Substitutions in a nanobody directed at a bacterial DUF4189 domain-containing protein

The target is a DUF4189 domain-containing protein from bacteria.

Target sequence: MALVVVGVATPATARDNYGAIAYSPDTRAYGYSYDSRSRAHAEKTAMARCRSYGGGCRVVTWFRNACGALALGDYGGYGGAWAGSRAAAERSALQTCAGSSSDCRVVRWACTSR

Starting nanobody, numbered sequentially along the chain: EVQLLESGGGEVQPGGSLRLSCAASGFTFSTRSMSWYRQAPGKQREWVSTISWSGTTYYAESVKGRFTISRDNAKNTLYLQMSSLRAEDTAVYYCATPPPVRLMPPPPGNLLYWGQGTLVTVKP

This is the structural model for those sequences.
Amino acid sequence: MALVVVGVATPATARDNYGAIAYSPDTRAYGYSYDSRSRAHAEKTAMARCRSYGGGCRVVTWFRNACGALALGDYGGYGGAWAGSRAAAERSALQTCAGSSSDCRVVRWACTSR
Amino acid sequence: EVQLLESGGGEVQPGGSLRLSCAASGFTFSTRSMSWYRQAPGKQREWVSTISWSGTTYYAESVKGRFTISRDNAKNTLYLQMSSLRAEDTAVYYCATPPPVRLMPPPPGNLLYWGQGTLVTVKP
């Protein structure tokens, strides 16, 4: 009796996790994703979540097996960034935001599970 | 303190029209994006439309082409002109605006100031 073996997973792609953060300067809506199977799905999910709170959304960062962060300032500036750790992503987002605003603060971060 | 007061709701036949208003106070209206949300019985609150401080408008797909958002900065008033109304438009409609960034608590989601709502009923 022959056993048909099916389902050799594609290990490298199947193990990568993707995330993204979307934001709208016009509406202040944002959304994020963090354990998507591809960049395209991560961006689509983040955009859909952002658009459920308002229009004018755009992807501000995406990441793979990593962290992203979004920082906003009181005067309309913002920064999206990614890095290998939450702390580094938050610092980079604050630096990006500080280039166009003052009193920036991180309003959202997300990391993939791996 | 931020106050948002919606008005203009009521009963209407399918295909009819209503105009909602939201009187705003307690903040500088002209510098803020303003939104309409709605909540039908037994459903989660959903975004309907936003108008930015500069006048750019955004609509949910379910209302695009039928609803028009506008603002009058001199009167601190937000409007929603609804036309071609359908039974699925029956909901309490809320006016909303985000807080200043310094008051947004990280990390929870999209915090908004809300009005008390105005009921729109589209008869079956």

All structures are computed models, and the binding outcomes drawn from them are predictions rather than measurements.

With P to V at position 99, in CDR3, the binder is predicted to bind far less tightly than the starting design, which serves as the first reference. The backbone of binder P99 hydrogen bonds to target R28, whereas the variant cannot be placed reliably on the target. The proline ring may help hold this version of the loop in shape. The substitution is discarded.

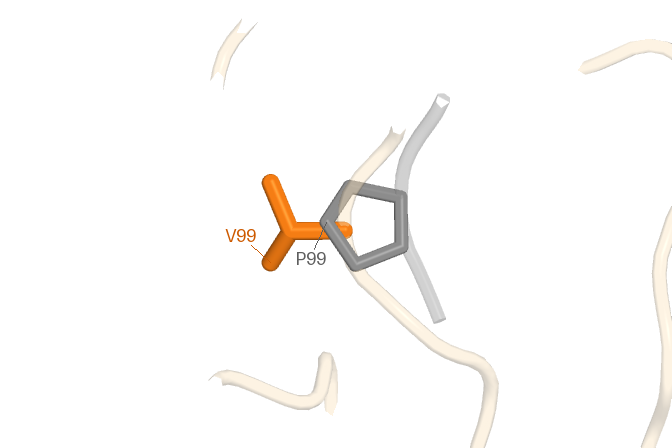
P to V at position 99, with no target residue near enough to draw; close-ups show old side chains in gray, new ones in orange and target residues in blue. These views use one predicted model apiece and draw its polar contacts as dashes; some don't hold up in repeat predictions, and the text doesn't count them.

The binder with M to L at position 104, in CDR3, is expected to bind more avidly than the reference. Binder M104 only grazes target R28, Y30, L72 and R105, while L104 makes a backbone hydrogen bond to R105. Target D74 also gains a hydrogen bond from the backbone of binder V101 and a salt bridge with binder R102. The shorter, branched leucine may let the loop settle against the target strand. This design becomes the reference.

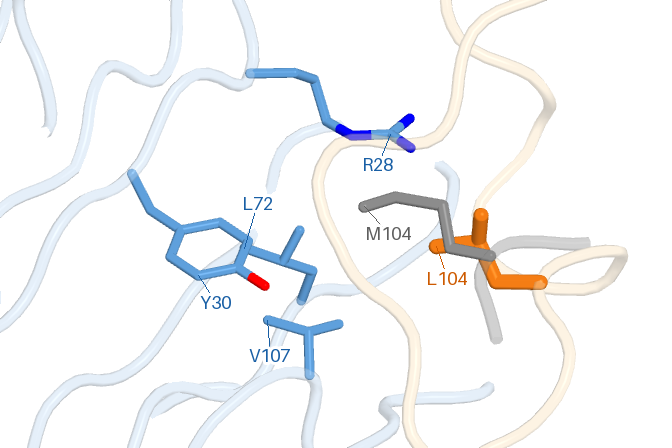
M to L at position 104, with target R28, Y30, L72 and V107.

If P to S at position 106 and P to G at position 108 are introduced in CDR3, predicted binding improves. Binder P106 has no lasting contact, but S106 hydrogen bonds to the backbone of target V106. Binder P108 rests against target V107 and bonds through its backbone to target Y30; G108 instead pairs backbone to backbone with V107. Replacing proline frees the chain and supplies an amide hydrogen, which plausibly suits pairing with a strand. The effects are not separated, and both substitutions are carried forward.

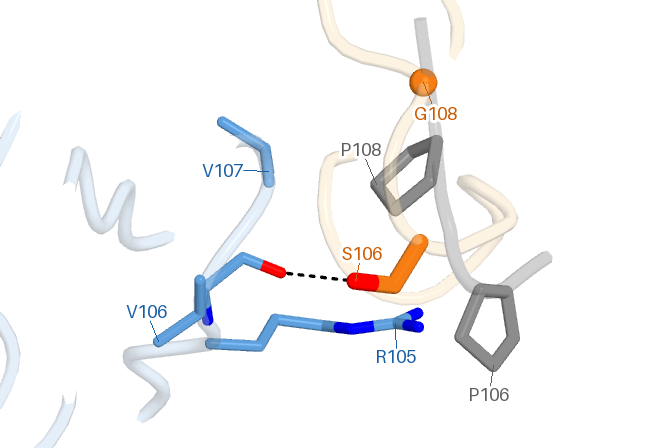
P to S at position 106 and P to G at position 108, with target R105, V106 and V107.

Following V to I at position 101 and L to F at position 104, modeled binding is far worse than for the reference. Binder V101 normally fits against target L72, G73, D74 and R105, and the backbone of binder L104 bonds to R105. The variant has no dependable bound arrangement. Both side chains grow, so crowding is possible at either site, and neither substitution is kept.

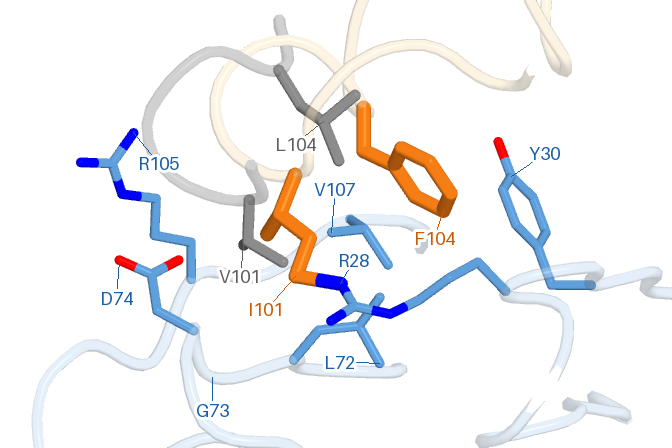
V to I at position 101 and L to F at position 104, with target R28, Y30, L72, G73, D74, R105 and V107.

The design with Y to F at position 58, in CDR2, and G to Q at position 108 looks like a large step backward in the predictions. Binder F58 still lies against target D26, T27, G55 and G56, but without the hydroxyl it loses the hydrogen bond to D26. Binder Q108 trades the pairing with target V107 for a backbone bond to target Y30, and binder P107 no longer rests on target R108. Either substitution could be responsible, and both are dropped.

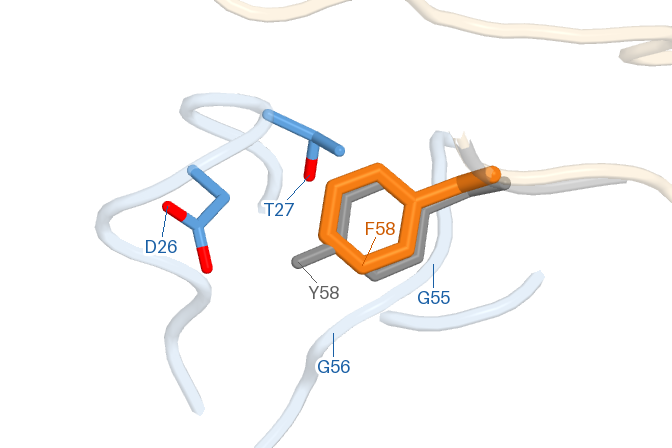
Y to F at position 58, with target D26, T27, G55 and G56.

With P to G at position 105, the binder is computed to bind far less tightly. Binder P105 only brushes target R105, yet the glycine variant finds no convincing position on the target. So faint a contact does not explain the loss; the proline may instead stiffen CDR3. The reference stands.

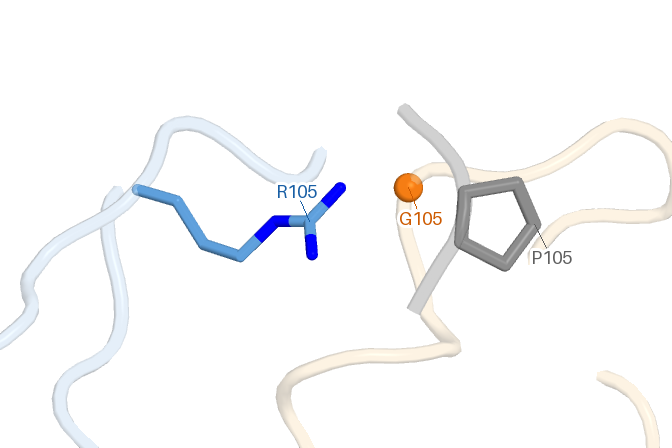
P to G at position 105, with target R105.

The binder with S to G at position 33, in CDR1, is expected to bind far less avidly than the reference. Binder S33 hydrogen bonds to the backbone of target D26, while the variant's placement is too uncertain to assign contacts. Glycine may also loosen the loop, so the missing hydroxyl need not be the cause. Serine is retained.

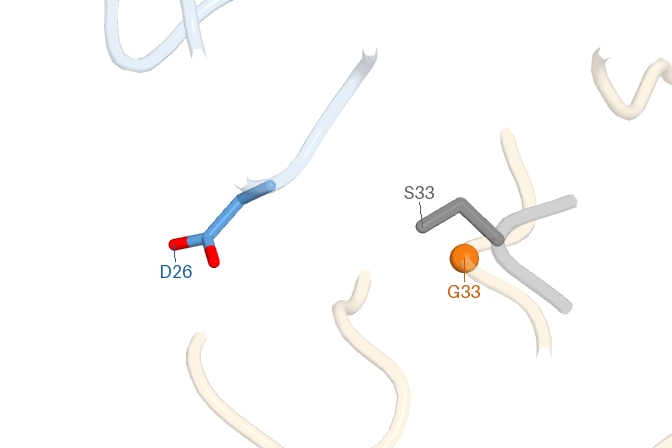
S to G at position 33, with target D26.

If P to V at position 99 is introduced into the current reference, predicted binding is about unchanged. Binder V99 preserves the backbone bond to target R28. Binder W47 exchanges contact with target G55 for target S52, and binder R102 settles against target D74, while binder S33 and Y37 lose their bonds to target D26 and Y53, respectively. The revised CDR3 apparently tolerates a valine that the starting loop does not. With no clear gain, P99 stays.

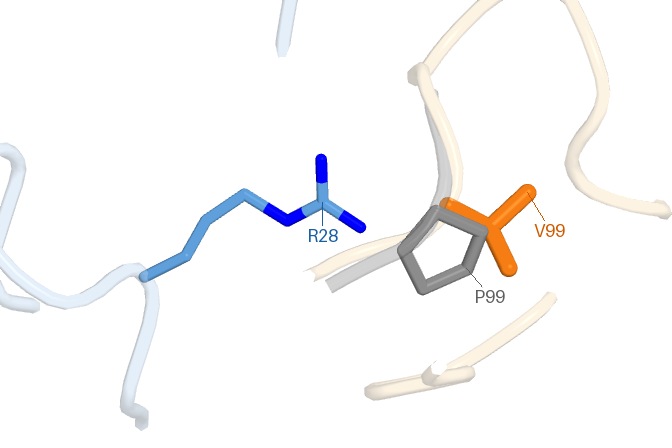
P to V at position 99, with target R28.

Following T to R at position 31, in CDR1, and P to Q at position 107, modeled binding is better than for the reference. Neither residue at binder position 31 contacts the target consistently. Binder P107 simply leans on target R108, whereas Q107 lies against target R108 and W109, bonds through its backbone to target V107 and R108, and reaches the W109 backbone with its side-chain amide. Binder S33, S106 and G108 lose their hydrogen bonds to the target. The contacts suggest a role for glutamine, but no design isolates it. Both substitutions enter the reference.

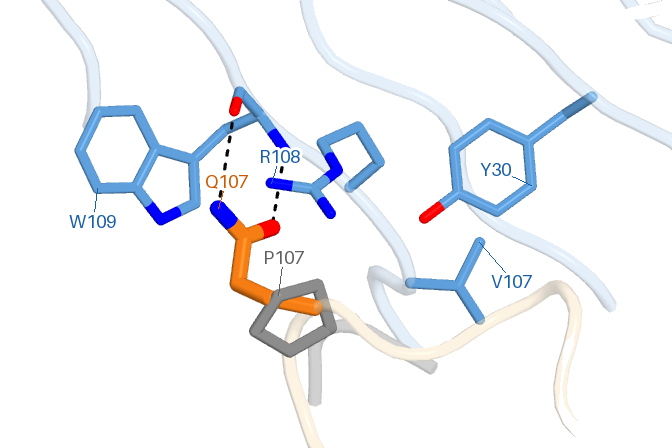
P to Q at position 107, with target Y30, V107, R108 and W109.

The design with Y to T at position 58 looks like a major setback for predicted binding. Binder Y58 covers target D26, T27, G55 and G56 and hydrogen bonds to D26, but T58 holds no stable contact. Binder S52 also leaves D26, and binder R102 loses its backbone bond to target D74. Threonine is probably too short to span these target loops, whose glycines leave room for a flat ring. Tyrosine is kept.

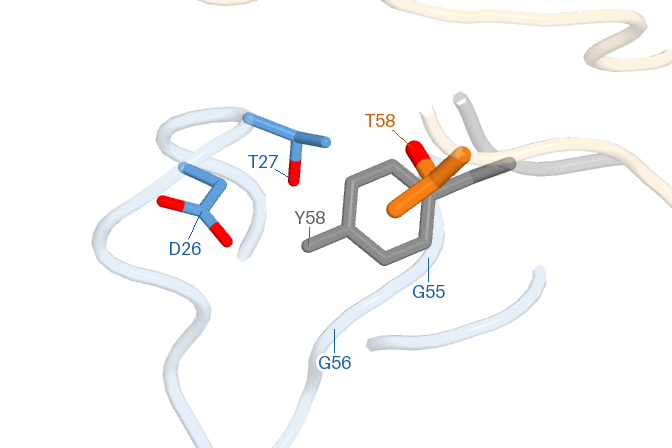
Y to T at position 58, with target D26, T27, G55 and G56.

With P to G at position 99 and Q to P at position 107, the binder is predicted to bind far less tightly. In the reference, binder P99 bonds to target R28 and binder Q107 to target V107, R108 and W109; the variant yields no trustworthy complex. Proline removes glutamine's hydrogen bond donors, but earlier designs dock with P107, so added flexibility at position 99 may contribute. Both substitutions are rejected.

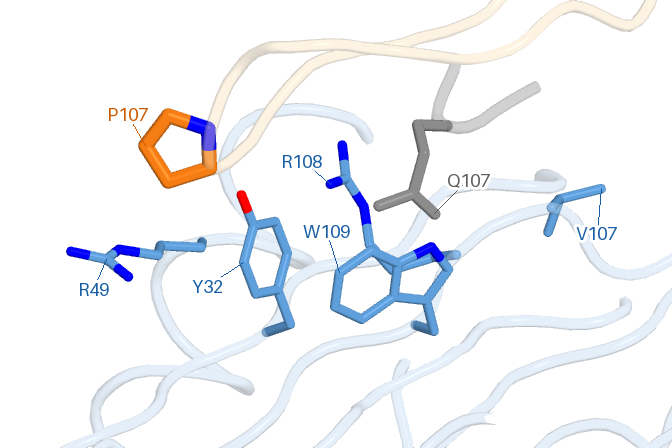
Q to P at position 107, with the variant laid onto the earlier design's pose beside target Y32, R49, V107, R108 and W109.

The binder with N to F at position 110, in CDR3, is expected to bind far less avidly than the reference. Binder N110 hydrogen bonds to the backbone of target Y30 and sits against Y30 and target Y53. F110 contacts target R28 and Y53 but cannot make that bond. Binder Q107 loses its backbone bonds to target V107 and R108, although binder S33 regains its bond to target D26. The bulky ring may displace the neighboring loop, and it is not kept.

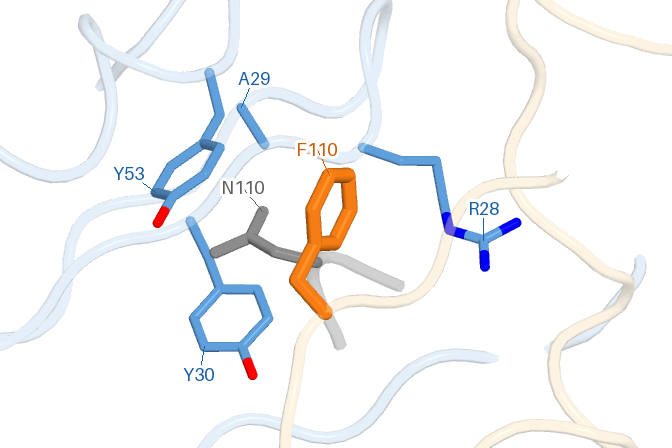
N to F at position 110, with target R28, A29, Y30 and Y53.

If S to Q at position 33 and G to Y at position 108 are introduced, computed binding is severely impaired. Binder S33 only skims target D26 and T27, while Q33 presses against target T27 and R28. Binder G108 lightly touches target Y30 and V107, and Y108 is similarly marginal against target Y30 and R108. Binder Q107 loses its bond to target W109. Added bulk at either position may disturb the fit, and the reference is unchanged.

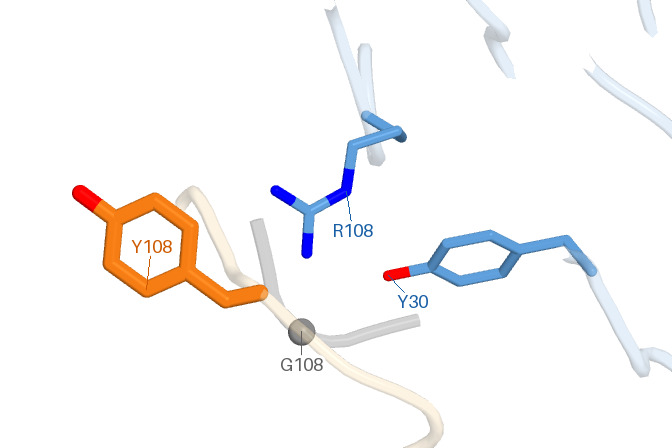
G to Y at position 108, with target Y30 and R108.

Following N to M at position 110, modeled binding is worse than for the reference. Binder M110 lies against target R28, A29 and Y53, and binder S33 recovers its bond to target D26, but asparagine's bond to target Y30 is gone. Both hydrophobic replacements lose this bond, suggesting that it matters. Flexible methionine spares the bonds of binder Q107, which may explain its smaller penalty. Asparagine stays.

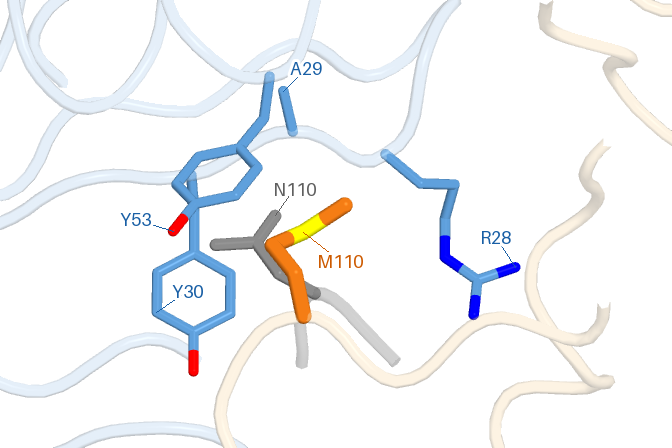
N to M at position 110, with target R28, A29, Y30 and Y53.

The design with P to I at position 100 and L to Q at position 103, both in CDR3, looks like a step backward in the predictions. Before and after, binder position 100 only grazes target R28 and D74, and position 103 only grazes target R105. The contacts do not account for the decline, and neither substitution is adopted.

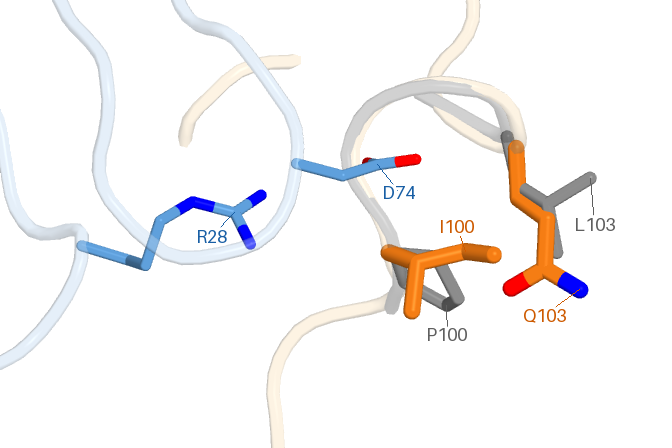
P to I at position 100 and L to Q at position 103, with target R28 and D74.

With P to E at position 100 and G to Y at position 109, the binder is predicted to bind far less tightly. Binder E100 lacks even proline's faint contacts, and Y109 merely brushes target Y30, to which the G109 backbone hydrogen bonds. Binder Q107 also loses its backbone bonds to target V107 and R108. The loop may need glycine's small size, proline's rigidity or both. The reference stands.

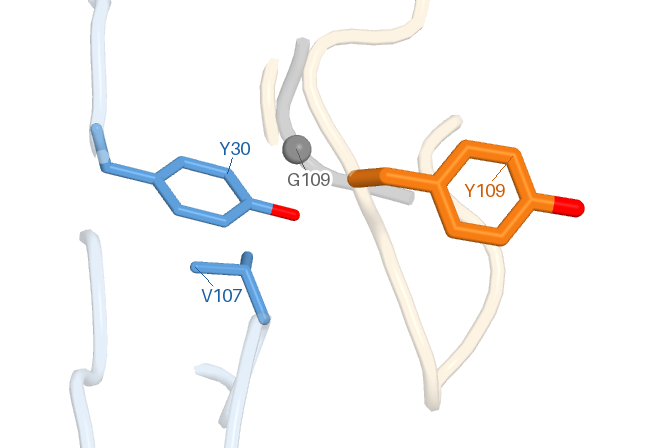
G to Y at position 109, with target Y30 and V107.

The best design carries T to R at position 31, M to L at position 104, P to S at position 106, P to Q at position 107 and P to G at position 108. It is predicted to bind far better than the starting nanobody, and its interface is modeled with confidence.

Final sequence: EVQLLESGGGEVQPGGSLRLSCAASGFTFSRRSMSWYRQAPGKQREWVSTISWSGTTYYAESVKGRFTISRDNAKNTLYLQMSSLRAEDTAVYYCATPPPVRLLPSQGGNLLYWGQGTLVTVKP

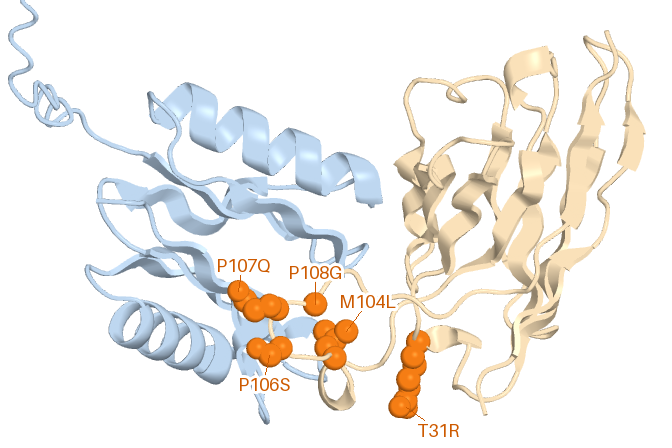
The final complex, with the target in pale blue, the binder in pale orange and side chains that differ from the start as orange spheres.

The predictions favor a CDR3 that lays its backbone along the target strands. Binder L104 bonds to target R105, Q107 to target V107 through W109, and P99 and G109 to target R28 and Y30, respectively. The favored side chains are a compact hydrophobic valine at 101, against target L72 through D74, and amides at 107 and 110 that can reach the target backbone. Outside CDR3, tyrosine at 58 offers a ring for the target loops and a hydroxyl for target D26. Binder Y37, W47, T50, S52 and P98 add contacts but are untested.

The predictions disfavor hydrophobic replacements at binder position 110, a short side chain at 58, and glycine at 33 or 105. Larger residues at 101, 104, 108 and 109 also fare poorly, though only paired substitutions test them. Prolines are best judged individually: designs replacing those at 106 to 108 improve predicted binding, those replacing P100 or P105 weaken it, and replacing P99 is at best neutral.